Computed effects of side-chain replacements in a nanobody directed at a Leptospira YCII-related domain-containing protein

The target is the YCII-related domain-containing protein from Leptospira, and the binder is a nanobody of 117 residues. Both chains are numbered sequentially from their first residue, so the nanobody numbers follow no antibody scheme.

Target sequence: MMKKYLFLSVGFEKPTQEIMQAWGKWFSSIKDRLADSGGHFAIGREVTRKGTIQLPLDLNSITGYIIVNAENMDQAEEIARNCPIITSLKIFEIMSAKG

Starting nanobody sequence: QVQLVESGGGLVQAGGSLRLSCAASGIDLEFMHNAWYRQDPGKQRALVARIDMLDITEYDDSVKGRFTISRDNAKNTVHLQMNSLKPEDTAVYYCNAGLALSAVEYWGQGTQVTVSS

In silico complex, binder last:
Amino acid sequence: MMKKYLFLSVGFEKPTQEIMQAWGKWFSSIKDRLADSGGHFAIGREVTRKGTIQLPLDLNSITGYIIVNAENMDQAEEIARNCPIITSLKIFEIMSAKG
Amino acid sequence: QVQLVESGGGLVQAGGSLRLSCAASGIDLEFMHNAWYRQDPGKQRALVARIDMLDITEYDDSVKGRFTISRDNAKNTVHLQMNSLKPEDTAVYYCNAGLALSAVEYWGQGTQVTVSS
């Protein structure tokens, strides 16, 4: 049974045409596995027990998400391996709520 | 070298139609989120219509049933069919393309739509 995996992109950099072509190729290769075509993030804040922190946009920032269908984490990681990542790609299994 | 170029704006009478086009070079719109925004004088740009990589669309309530966004992957273009135009639709319309994971987005130069009563 397919499970859902949250992919969170980390990092921001000015793109080149070559980078954009690599993203196009990767998305083409995974399009049939998309559960949610996602989006990039704009303004971010972090709410803590001590207060709210304004999140930056830099090489360490979480910059976007998609949700992917995969049989297991190993397959999700395989899907991510050719991603033209900037800093990293964090992968989380989304657990369904069952009774 | 990435470029979005809008066309199809102009002056039209209320009740009329216009078809906006956005041609892309240097990127493949098929694998991006595509949108049309409008800008009124002194205001921030507002979403009018969006189409994602899975062809799922979203519209501002004010244009539902009158406007249709579409993408032609063979021509690498995005369109906004604007029917039953009203004077309040007068604005500069911008094409936008964004990448889901990279915080990358591109904007066109804008095209003026003017609807006279």
């Amino acid at each position: 049974m397919m499970k859902k995996y949250l992919f969170l992109s980390v990092g921001f950099e000015k793109p080149t045409q070559e980078i954009m072509q690599a993203w196009g190729k990767w998305f083409s290769s995974i399009k049939d596995r998309l559960a949610d075509s996602g989006g990039h993030f704009a303004i971010g804040r972090e709410v803590t027990r001590k207060g709210t922190i304004q999140l930056p946009l830099d090489l360490n920032s979480i910059t976007g998400y998609i949700i992917v269908n995969a049989e297991n984490m190993d397959q999700a990681e395989e899907i991510a391996r050719n991603c033209p990542i900037i800093t990293s790609l964090k992968i989380f299994e989304i657990m369904s709520a069952k009774g | 070298q990435v470029q979005l170029v809008e066309s199809g704006g102009g002056l039209v009478q209320a009740g009329g139609s216009l078809r906006l086009s956005c041609a892309a070079s240097g990127i493949d719109l098929e694998f991006m989120h595509n949108a049309w925004y409008r800008q009124d004088p002194g205001k921030q740009r507002a979403l009018v219509a969006r189409i994602d990589m899975l062809d799922i669309t979203e519209y501002d309530d004010s244009v539902k049933g009158r406007f249709t966004i579409s993408r032609d992957n063979a021509k690498n273009t995005v369109h906004l069919q604007m029917n039953s135009l009203k004077p309040e639709d007068t604005a500069v319309y911008y094409c936008n393309a964004g990448l889901a994971l990279s915080a990358v987005e591109y904007w066109g130069q804008g095209t003026q739509v003017t609807v006279s009563s």

The structures and the binding outcomes below are all a prediction model's plausible estimates; none has been measured.

The site on the target combines a helix, a sheet surface and a loop. The helix presents M20, W23, G24, F27, S28 and K31; strands contribute S9, T63, Y65 and I66; the loop runs through L34, S37, G38, G39 and H40. In the starting nanobody, L101 of CDR3 reaches S9, W23, W26, F27, Y65 and I66, while its neighbor L99 lies against M20, W23 and F27. A100 sits on G39, and its backbone hydrogen-bonds with that of H40. From CDR1, F31 covers G24, F27 and S28, E30 forms a salt bridge with K31, and H33 meets S37 and G38. From CDR2, D52 hydrogen-bonds to S37, M53 touches F27 and S37, and L54 touches L34 and S37. Each mutant below is compared with the template, the best design up to that point, which at first is the starting nanobody.

1. The first mutant carries the replacements A100Y and L101P in CDR3. It is predicted to bind far more weakly than the template, which stays unchanged. The template's A100 rests on G39 of the target, and L101 fills the space between the helix and the strands. The model cannot place either new side chain with confidence, so no new contacts can be described. One possible reason is that tyrosine is too bulky beside the glycine loop.

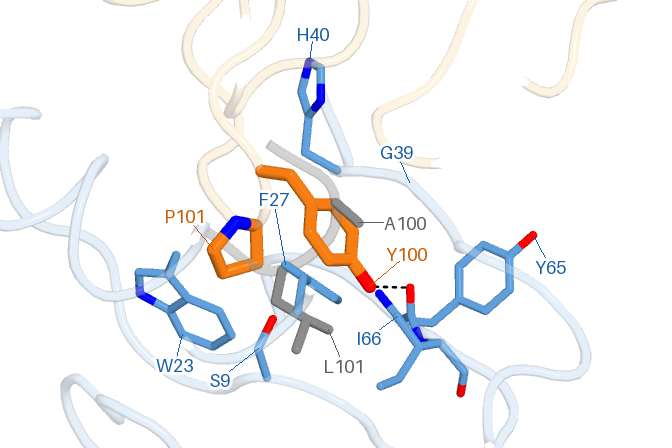
Close-up of A100Y and L101P, with the old side chains in gray, the new ones in orange and target residues, including W23, F27, G39 and H40, in blue. Only one of the repeated predictions is pictured each time, with dashes for its possible hydrogen bonds; the text follows the consensus of the predictions, so the two can differ.

2. L99I, A100N and S102Y are combined in CDR3, and predicted affinity decreases; the template is kept. I99 still packs against M20, W23 and F27, but the backbone hydrogen bond to H40 is gone. The side chain of N100 hydrogen-bonds to the backbone of S37 and G38. Y102 reaches P15, I19, M20, W23 and I86, where S102 made only marginal contact. M32 leaves M20. The added contacts do not explain the weaker prediction.

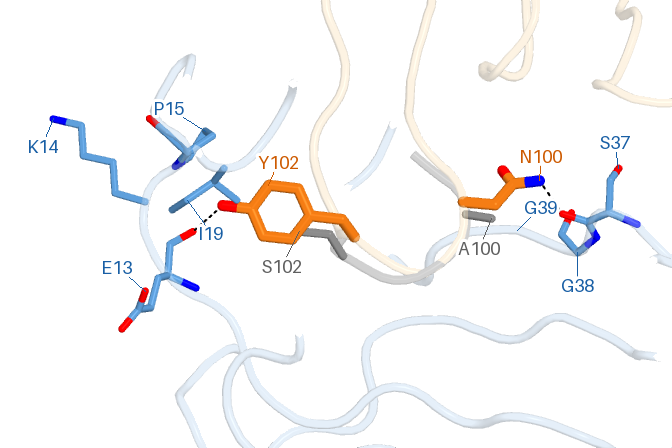
Close-up of A100N and S102Y, with target residues including E13, P15, I19, S37 and G38.

3. With G98A and L101M, the mutant is expected to bind about as well as the template, which is retained. Residue 98 lies at the edge of the interface, grazing H40 as either glycine or alanine. M101 keeps the backbone hydrogen bond to S9 and the packing on W23, F27, Y65 and I66, giving up only W26. Methionine is also nonpolar and similar in size to leucine, which probably explains why so little changes.

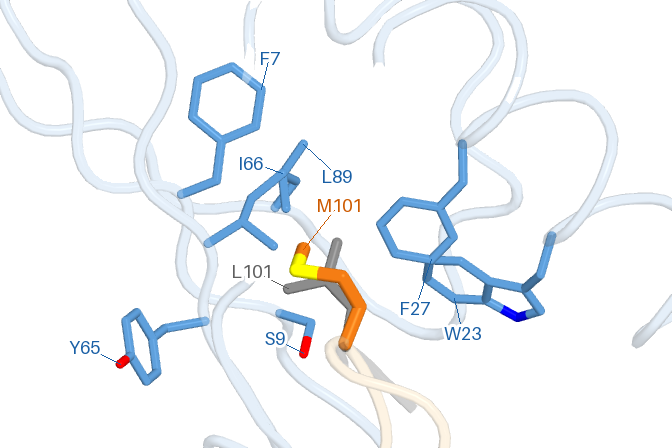
Close-up of L101M, with target residues including S9, W23, F27, Y65 and I66.

4. The next mutant joins L54W in CDR2 to L99Y in CDR3. It is expected to be a far weaker binder, and the template stands. L54 had packed on L34 and S37 of the target, and L99 on M20, W23 and F27. Neither aromatic replacement receives a reliable position in the model. Tryptophan may be too large for the space beside L34 and S37, though the pair cannot be separated.

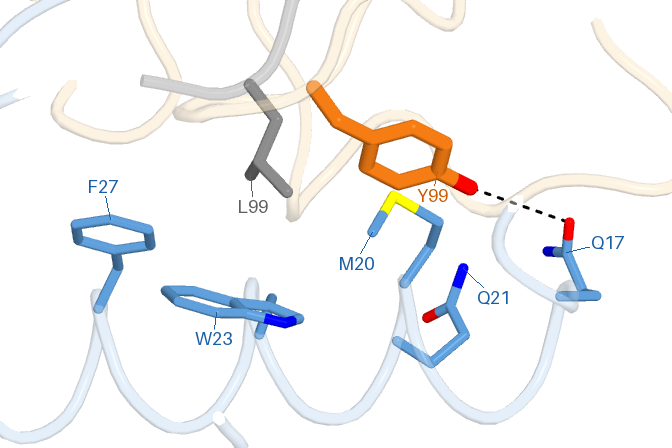
Close-up of L99Y, with target residues including M20, W23 and F27.

5. G26F in CDR1 and L99F in CDR3 leave predicted affinity essentially level, so the template does not change. F26 makes only slight contact with Q21, much as G26 did with Q17. F99 stays on M20, W23 and F27 and adds G24, but its backbone no longer hydrogen-bonds to H40. Nearby, F31 exchanges G24 for K31, and M32 loses M20. These small gains and losses may offset one another.

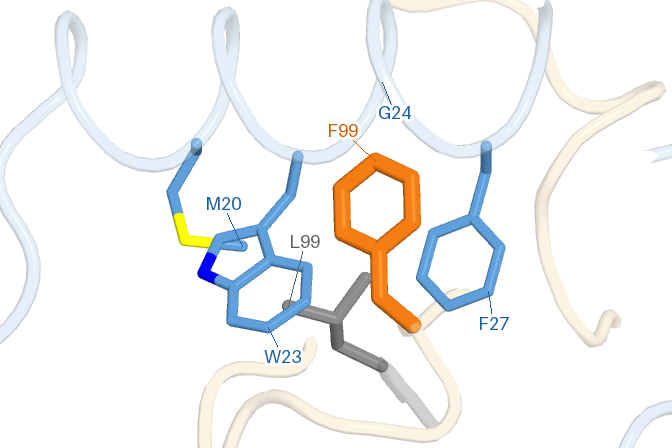
Close-up of L99F, with target residues M20, W23, G24 and F27.

6. F31L and H33Y both fall in CDR1, and this mutant scores below the template in predicted affinity; neither is kept. L31 holds G24 and S28 but loses F27. The side chain of H33 had hydrogen-bonded to the backbone of S37 and packed on S37 and G38; Y33 turns to H40 instead, with a hydrogen bond and packing there. The larger tyrosine may fit poorly beside S37, but the two replacements were not tested apart.

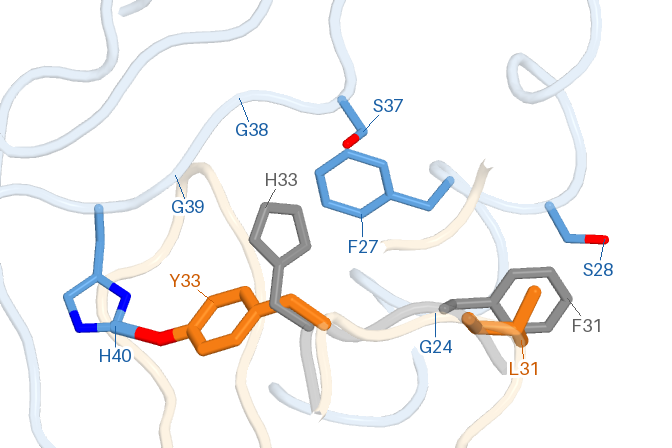
Close-up of F31L and H33Y, with target residues including G24, F27, S28, S37 and H40.

7. D52E in CDR2 is paired with A100F in CDR3. Predicted affinity falls steeply, and the template remains. D52 had hydrogen-bonded to S37 on the target, and A100 had rested on G39 while pairing its backbone with that of H40. The model gives no dependable placement for E52 or F100. As with Y100, a large ring at position 100 may crowd the glycine loop, although the longer acid at 52 could also contribute.

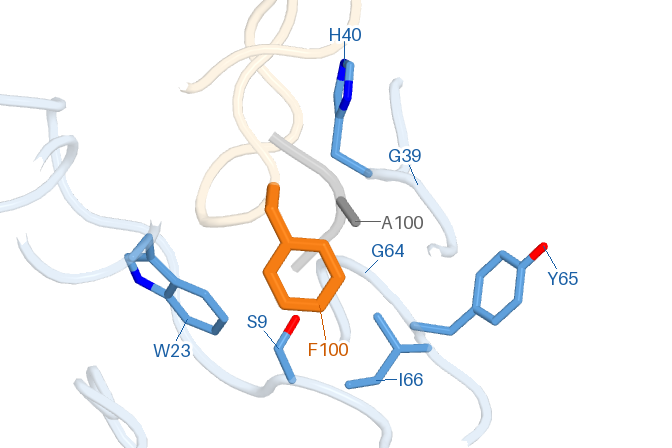
Close-up of A100F, with target residues including W23, G39, H40, Y65 and I66.

8. L101F, A103S and E105D change three CDR3 positions, yet the mutant is predicted to bind about as tightly as the template, which is kept. F101 adds G64, C83 and L89 to the packing of L101, and its backbone hydrogen bond moves from S9 to T63. S103 loses L57 but hydrogen-bonds through its side chain to the backbone of F41 and T63. D105 hydrogen-bonds to H40, where E105 had only packed. Lost CDR1 contacts, such as F31 with F27, may balance these gains.

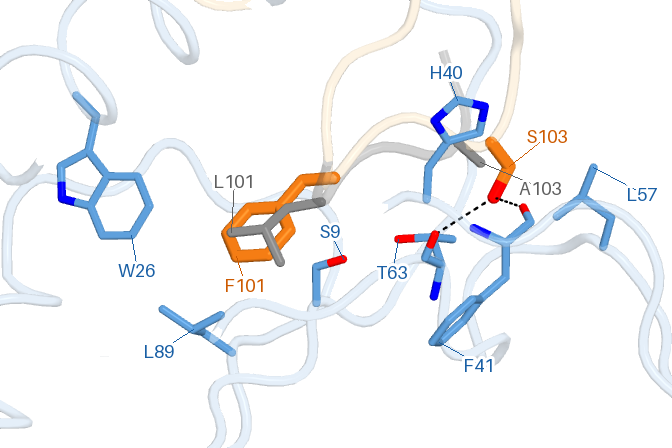
Close-up of L101F and A103S, with target residues including S9, W26, F41, T63 and L89.

9. G26A and S102T are small replacements, and the modelled affinity is nearly unchanged; the template carries on. A26 still only grazes Q17. T102 packs on W23, where S102 had marginal contact with several residues. The loop's hydrogen bonds shift: L99 and A100 lose theirs to H40, while the backbone of L101 gains one with that of G39. Trading one set of bonds for another may explain the level result.

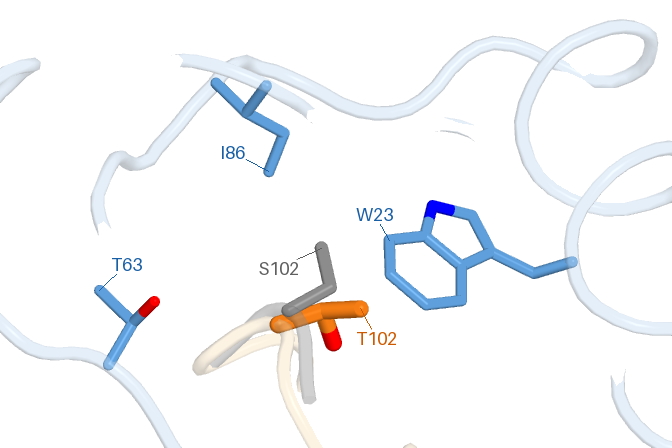
Close-up of S102T, with target residues W23, T63 and I86.

10. F31Y and A100T together give a mutant expected to be a weaker binder than the template, so both are dropped. Y31 keeps G24, F27 and S28 and adds a hydrogen bond to S28. T100 spreads over F27, G38, G39 and I66, and its side chain hydrogen-bonds to the backbone of S37, but the backbone pairing with H40 disappears. H33 loses G38, and V104 loses M20. On balance, the contacts do not make clear why the prediction drops.

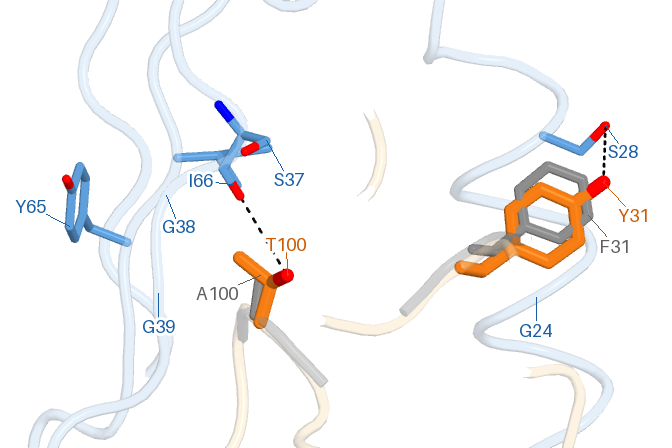
Close-up of A100T and F31Y, with target residues including G24, S28, S37, G39 and I66.

11. I27T and E30W in CDR1 join L101H in CDR3, and predicted affinity decreases; the template is unchanged. T27 barely reaches M20, on which I27 had packed. W30 lies on F27 and S28, giving up the salt bridge between E30 and K31. H101 hydrogen-bonds to W23 but loses Y65 and I66. A polar histidine is probably less at home than leucine in this largely nonpolar pocket, though three changes came at once.

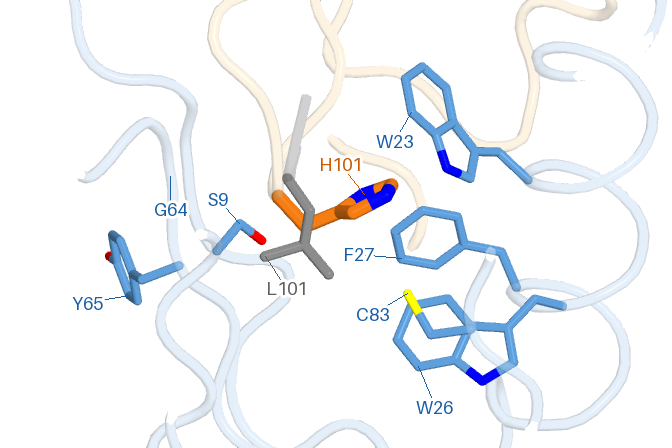
Close-up of L101H, with target residues including S9, W23, W26, F27 and Y65.

12. F31N in CDR1 and Y106I in CDR3 form a mutant predicted to bind more tightly than the template. Both are carried forward. N31 gives up the packing of F31 on F27, but its side chain hydrogen-bonds to K31 and to the backbone of G24. I106 packs on M20, which Y106 had only brushed. E30 loses its salt bridge with K31. A polar side chain near K31 may help, though the benefit cannot be divided between the two replacements.

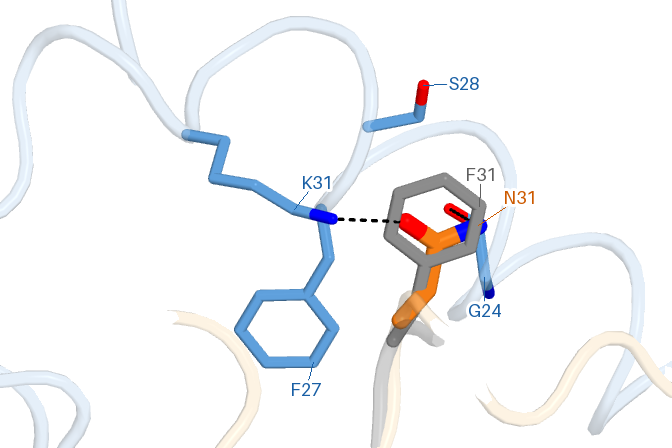
Close-up of F31N, with target residues G24, F27, S28 and K31.

13. From the new template, N31L, M53Q and L101V are introduced, and the mutant scores far below it in predicted affinity; none is adopted. This removes the hydrogen bonds of N31 to K31 and the backbone of G24, the packing of M53 on F27 and S37, and the broad contacts of L101. The model is unsure where any of the three new side chains sits. Valine is smaller than leucine and may fill the central pocket less well.

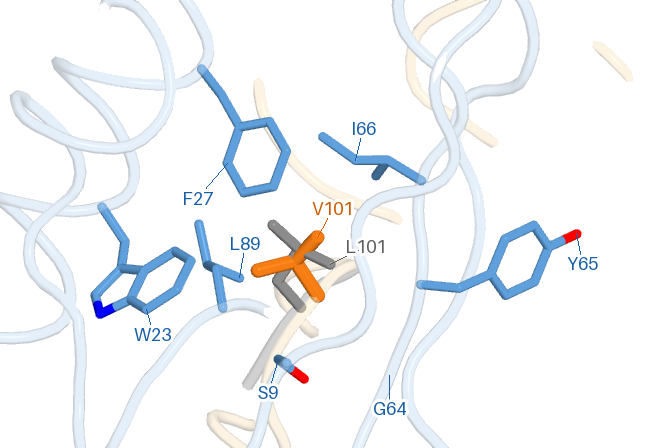
Close-up of L101V, with target residues including S9, W23, F27, Y65 and I66.

14. G26W, L54Y and L101Q span all three loops. The mutant is expected to be a much weaker binder, and the template holds. G26 had offered a backbone hydrogen bond to Q21, L54 had packed on L34 and S37, and L101 had filled the space among W23, W26, F27, Y65 and I66. None of the replacements is positioned with confidence. Polar glutamine probably suits that nonpolar pocket badly, but the other two may matter as much.

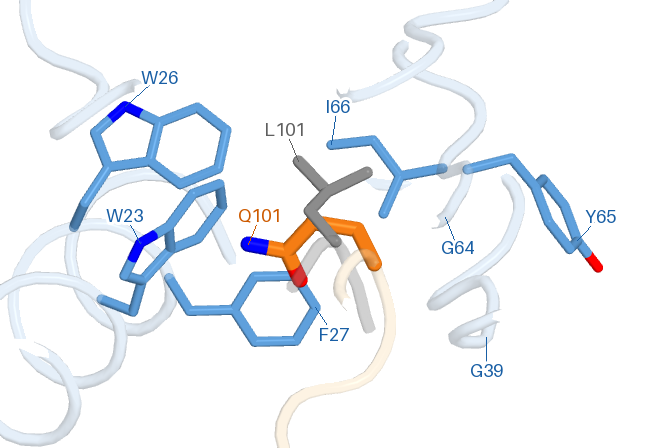
Close-up of L101Q, with target residues including W23, W26, F27, Y65 and I66.

15. L99F and A100P replace neighbors in CDR3, and predicted affinity increases, so both enter the template. F99 packs on W23, G24 and F27, though its backbone loses the hydrogen bond to H40. P100 keeps its backbone pairing with H40 and widens its packing from F27 and G39 to include S37, G38 and I66. E30 regains its salt bridge with K31. Proline's compact nonpolar ring may suit this loop, but the two effects are not isolated.

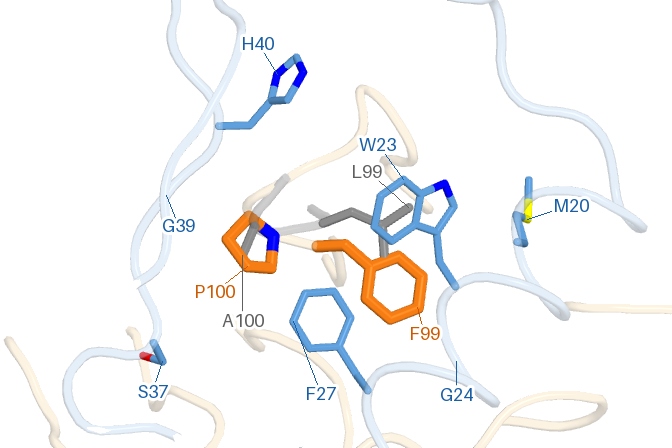
Close-up of A100P and L99F, with target residues including W23, G24, F27, S37 and G39.

16. G26A, A103G and V104S are all slight in size, and the mutant scores above the template in predicted affinity; all three are carried forward. The backbone of A26 hydrogen-bonds to Q21. G103 keeps its backbone hydrogen bond to H40 but loses the packing of A103 on F12. S104 only skims P15, I19, M20 and W23, whereas V104 had packed on P15 and M20. Because direct packing shrinks here, the contacts do not explain the gain.

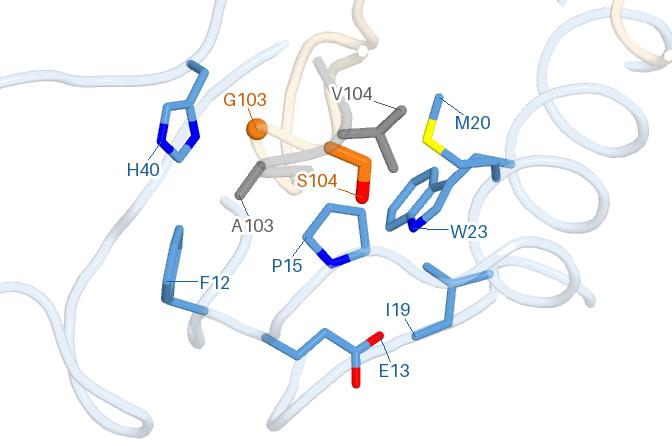
Close-up of V104S and A103G, with target residues including F12, P15, M20, W23 and H40.

17. F99N and S104N are tried in CDR3, and the mutant is predicted to bind more weakly; the template keeps F99 and S104. N99 touches only W23, losing M20, G24 and F27. N104 packs on P15, and I27 comes away from M20. A small polar amide probably covers the nonpolar helix face less well than phenylalanine does, although N104 may share in the loss.

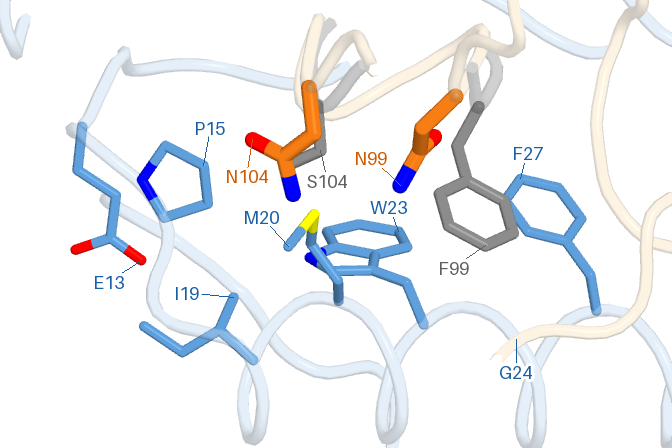
Close-up of F99N and S104N, with target residues including P15, M20, W23, G24 and F27.

18. N31D, L54M and F99D make a mutant whose predicted affinity falls by a large margin, and the template is retained. D31 forms a salt bridge with K31 and packs on G24 and S28. M54 keeps L34, D36 and S37 and adds A35. D99, however, holds only W23 of the four residues that F99 covered. A negative charge is likely ill-suited to the nonpolar surface around M20, W23 and F27, though the test does not isolate it.

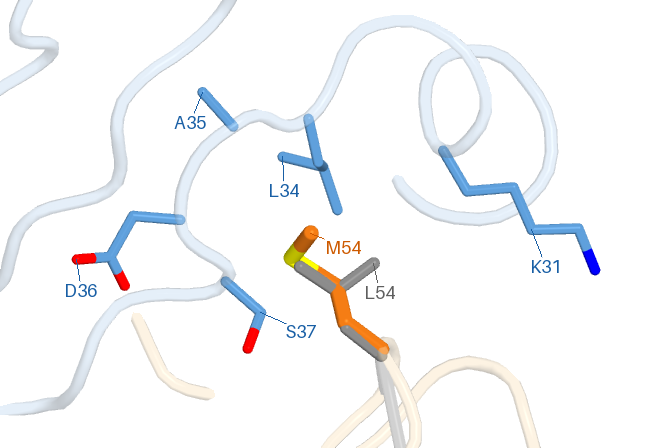
Close-up of L54M, with target residues K31, L34, A35, D36 and S37.

19. L54H in CDR2 and P100K in CDR3 are combined, and the mutant is predicted to be a far weaker binder than the template, which does not change. The side chain of H54 hydrogen-bonds to the backbone of K31 but loses D36 and S37. K100 regains a backbone hydrogen bond with H40, yet no longer packs on F27, S37 or I66. A long, charged lysine may be a poor substitute for proline there; H54 could also contribute.

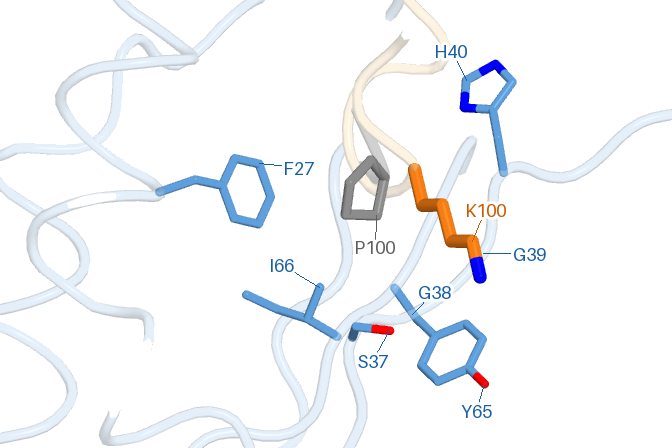
Close-up of P100K, with target residues including F27, S37, G38, G39 and I66.

The best design overall is the mutant of paragraph 16. It differs from the starting nanobody by G26A, F31N, L99F, A100P, A103G, V104S and Y106I, and is predicted to bind far more tightly.

Final nanobody sequence: QVQLVESGGGLVQAGGSLRLSCAASAIDLENMHNAWYRQDPGKQRALVARIDMLDITEYDDSVKGRFTISRDNAKNTVHLQMNSLKPEDTAVYYCNAGFPLSGSEIWGQGTQVTVSS

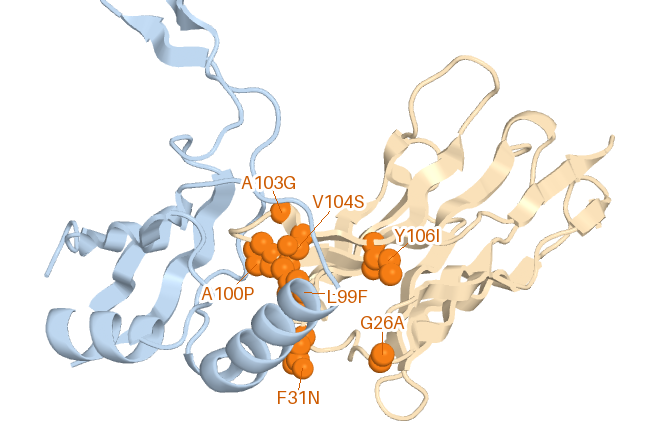
The whole final complex, with the target in pale blue, the binder in pale orange and the side chains that differ from the start as orange spheres.

What this target wants from a binder, as far as the predictions go, begins with a nonpolar center. They favor leucine at binder position 101, set among W23, W26, F27, Y65 and I66 of the target. Methionine and phenylalanine hold level there, while mutants with proline, valine, histidine or glutamine all score lower, always alongside other changes.

At position 99, a nonpolar side chain over M20, W23 and F27 is favored. Phenylalanine appears in the best design; asparagine and aspartate accompany losses. Position 100, against the S37 to H40 loop, seems to want something compact, and proline is the favored choice. Mutants with large rings, lysine, asparagine or threonine there all fare worse.

Near K31, the predictions favor asparagine at position 31, with E30 close by for a salt bridge. At S37, it seems prudent to keep H33, D52, M53 and L54: every mutant that altered one of them is predicted to be weaker, though none was changed alone. Isoleucine at 106, against M20, and small residues at 26, 103 and 104 belong to the best design, but their separate contributions remain unknown.

The general advice is to keep the center nonpolar, place polar groups near K31 and S37, and avoid bulk or positive charge against the glycine loop. A longer contact list is no guarantee of a better prediction.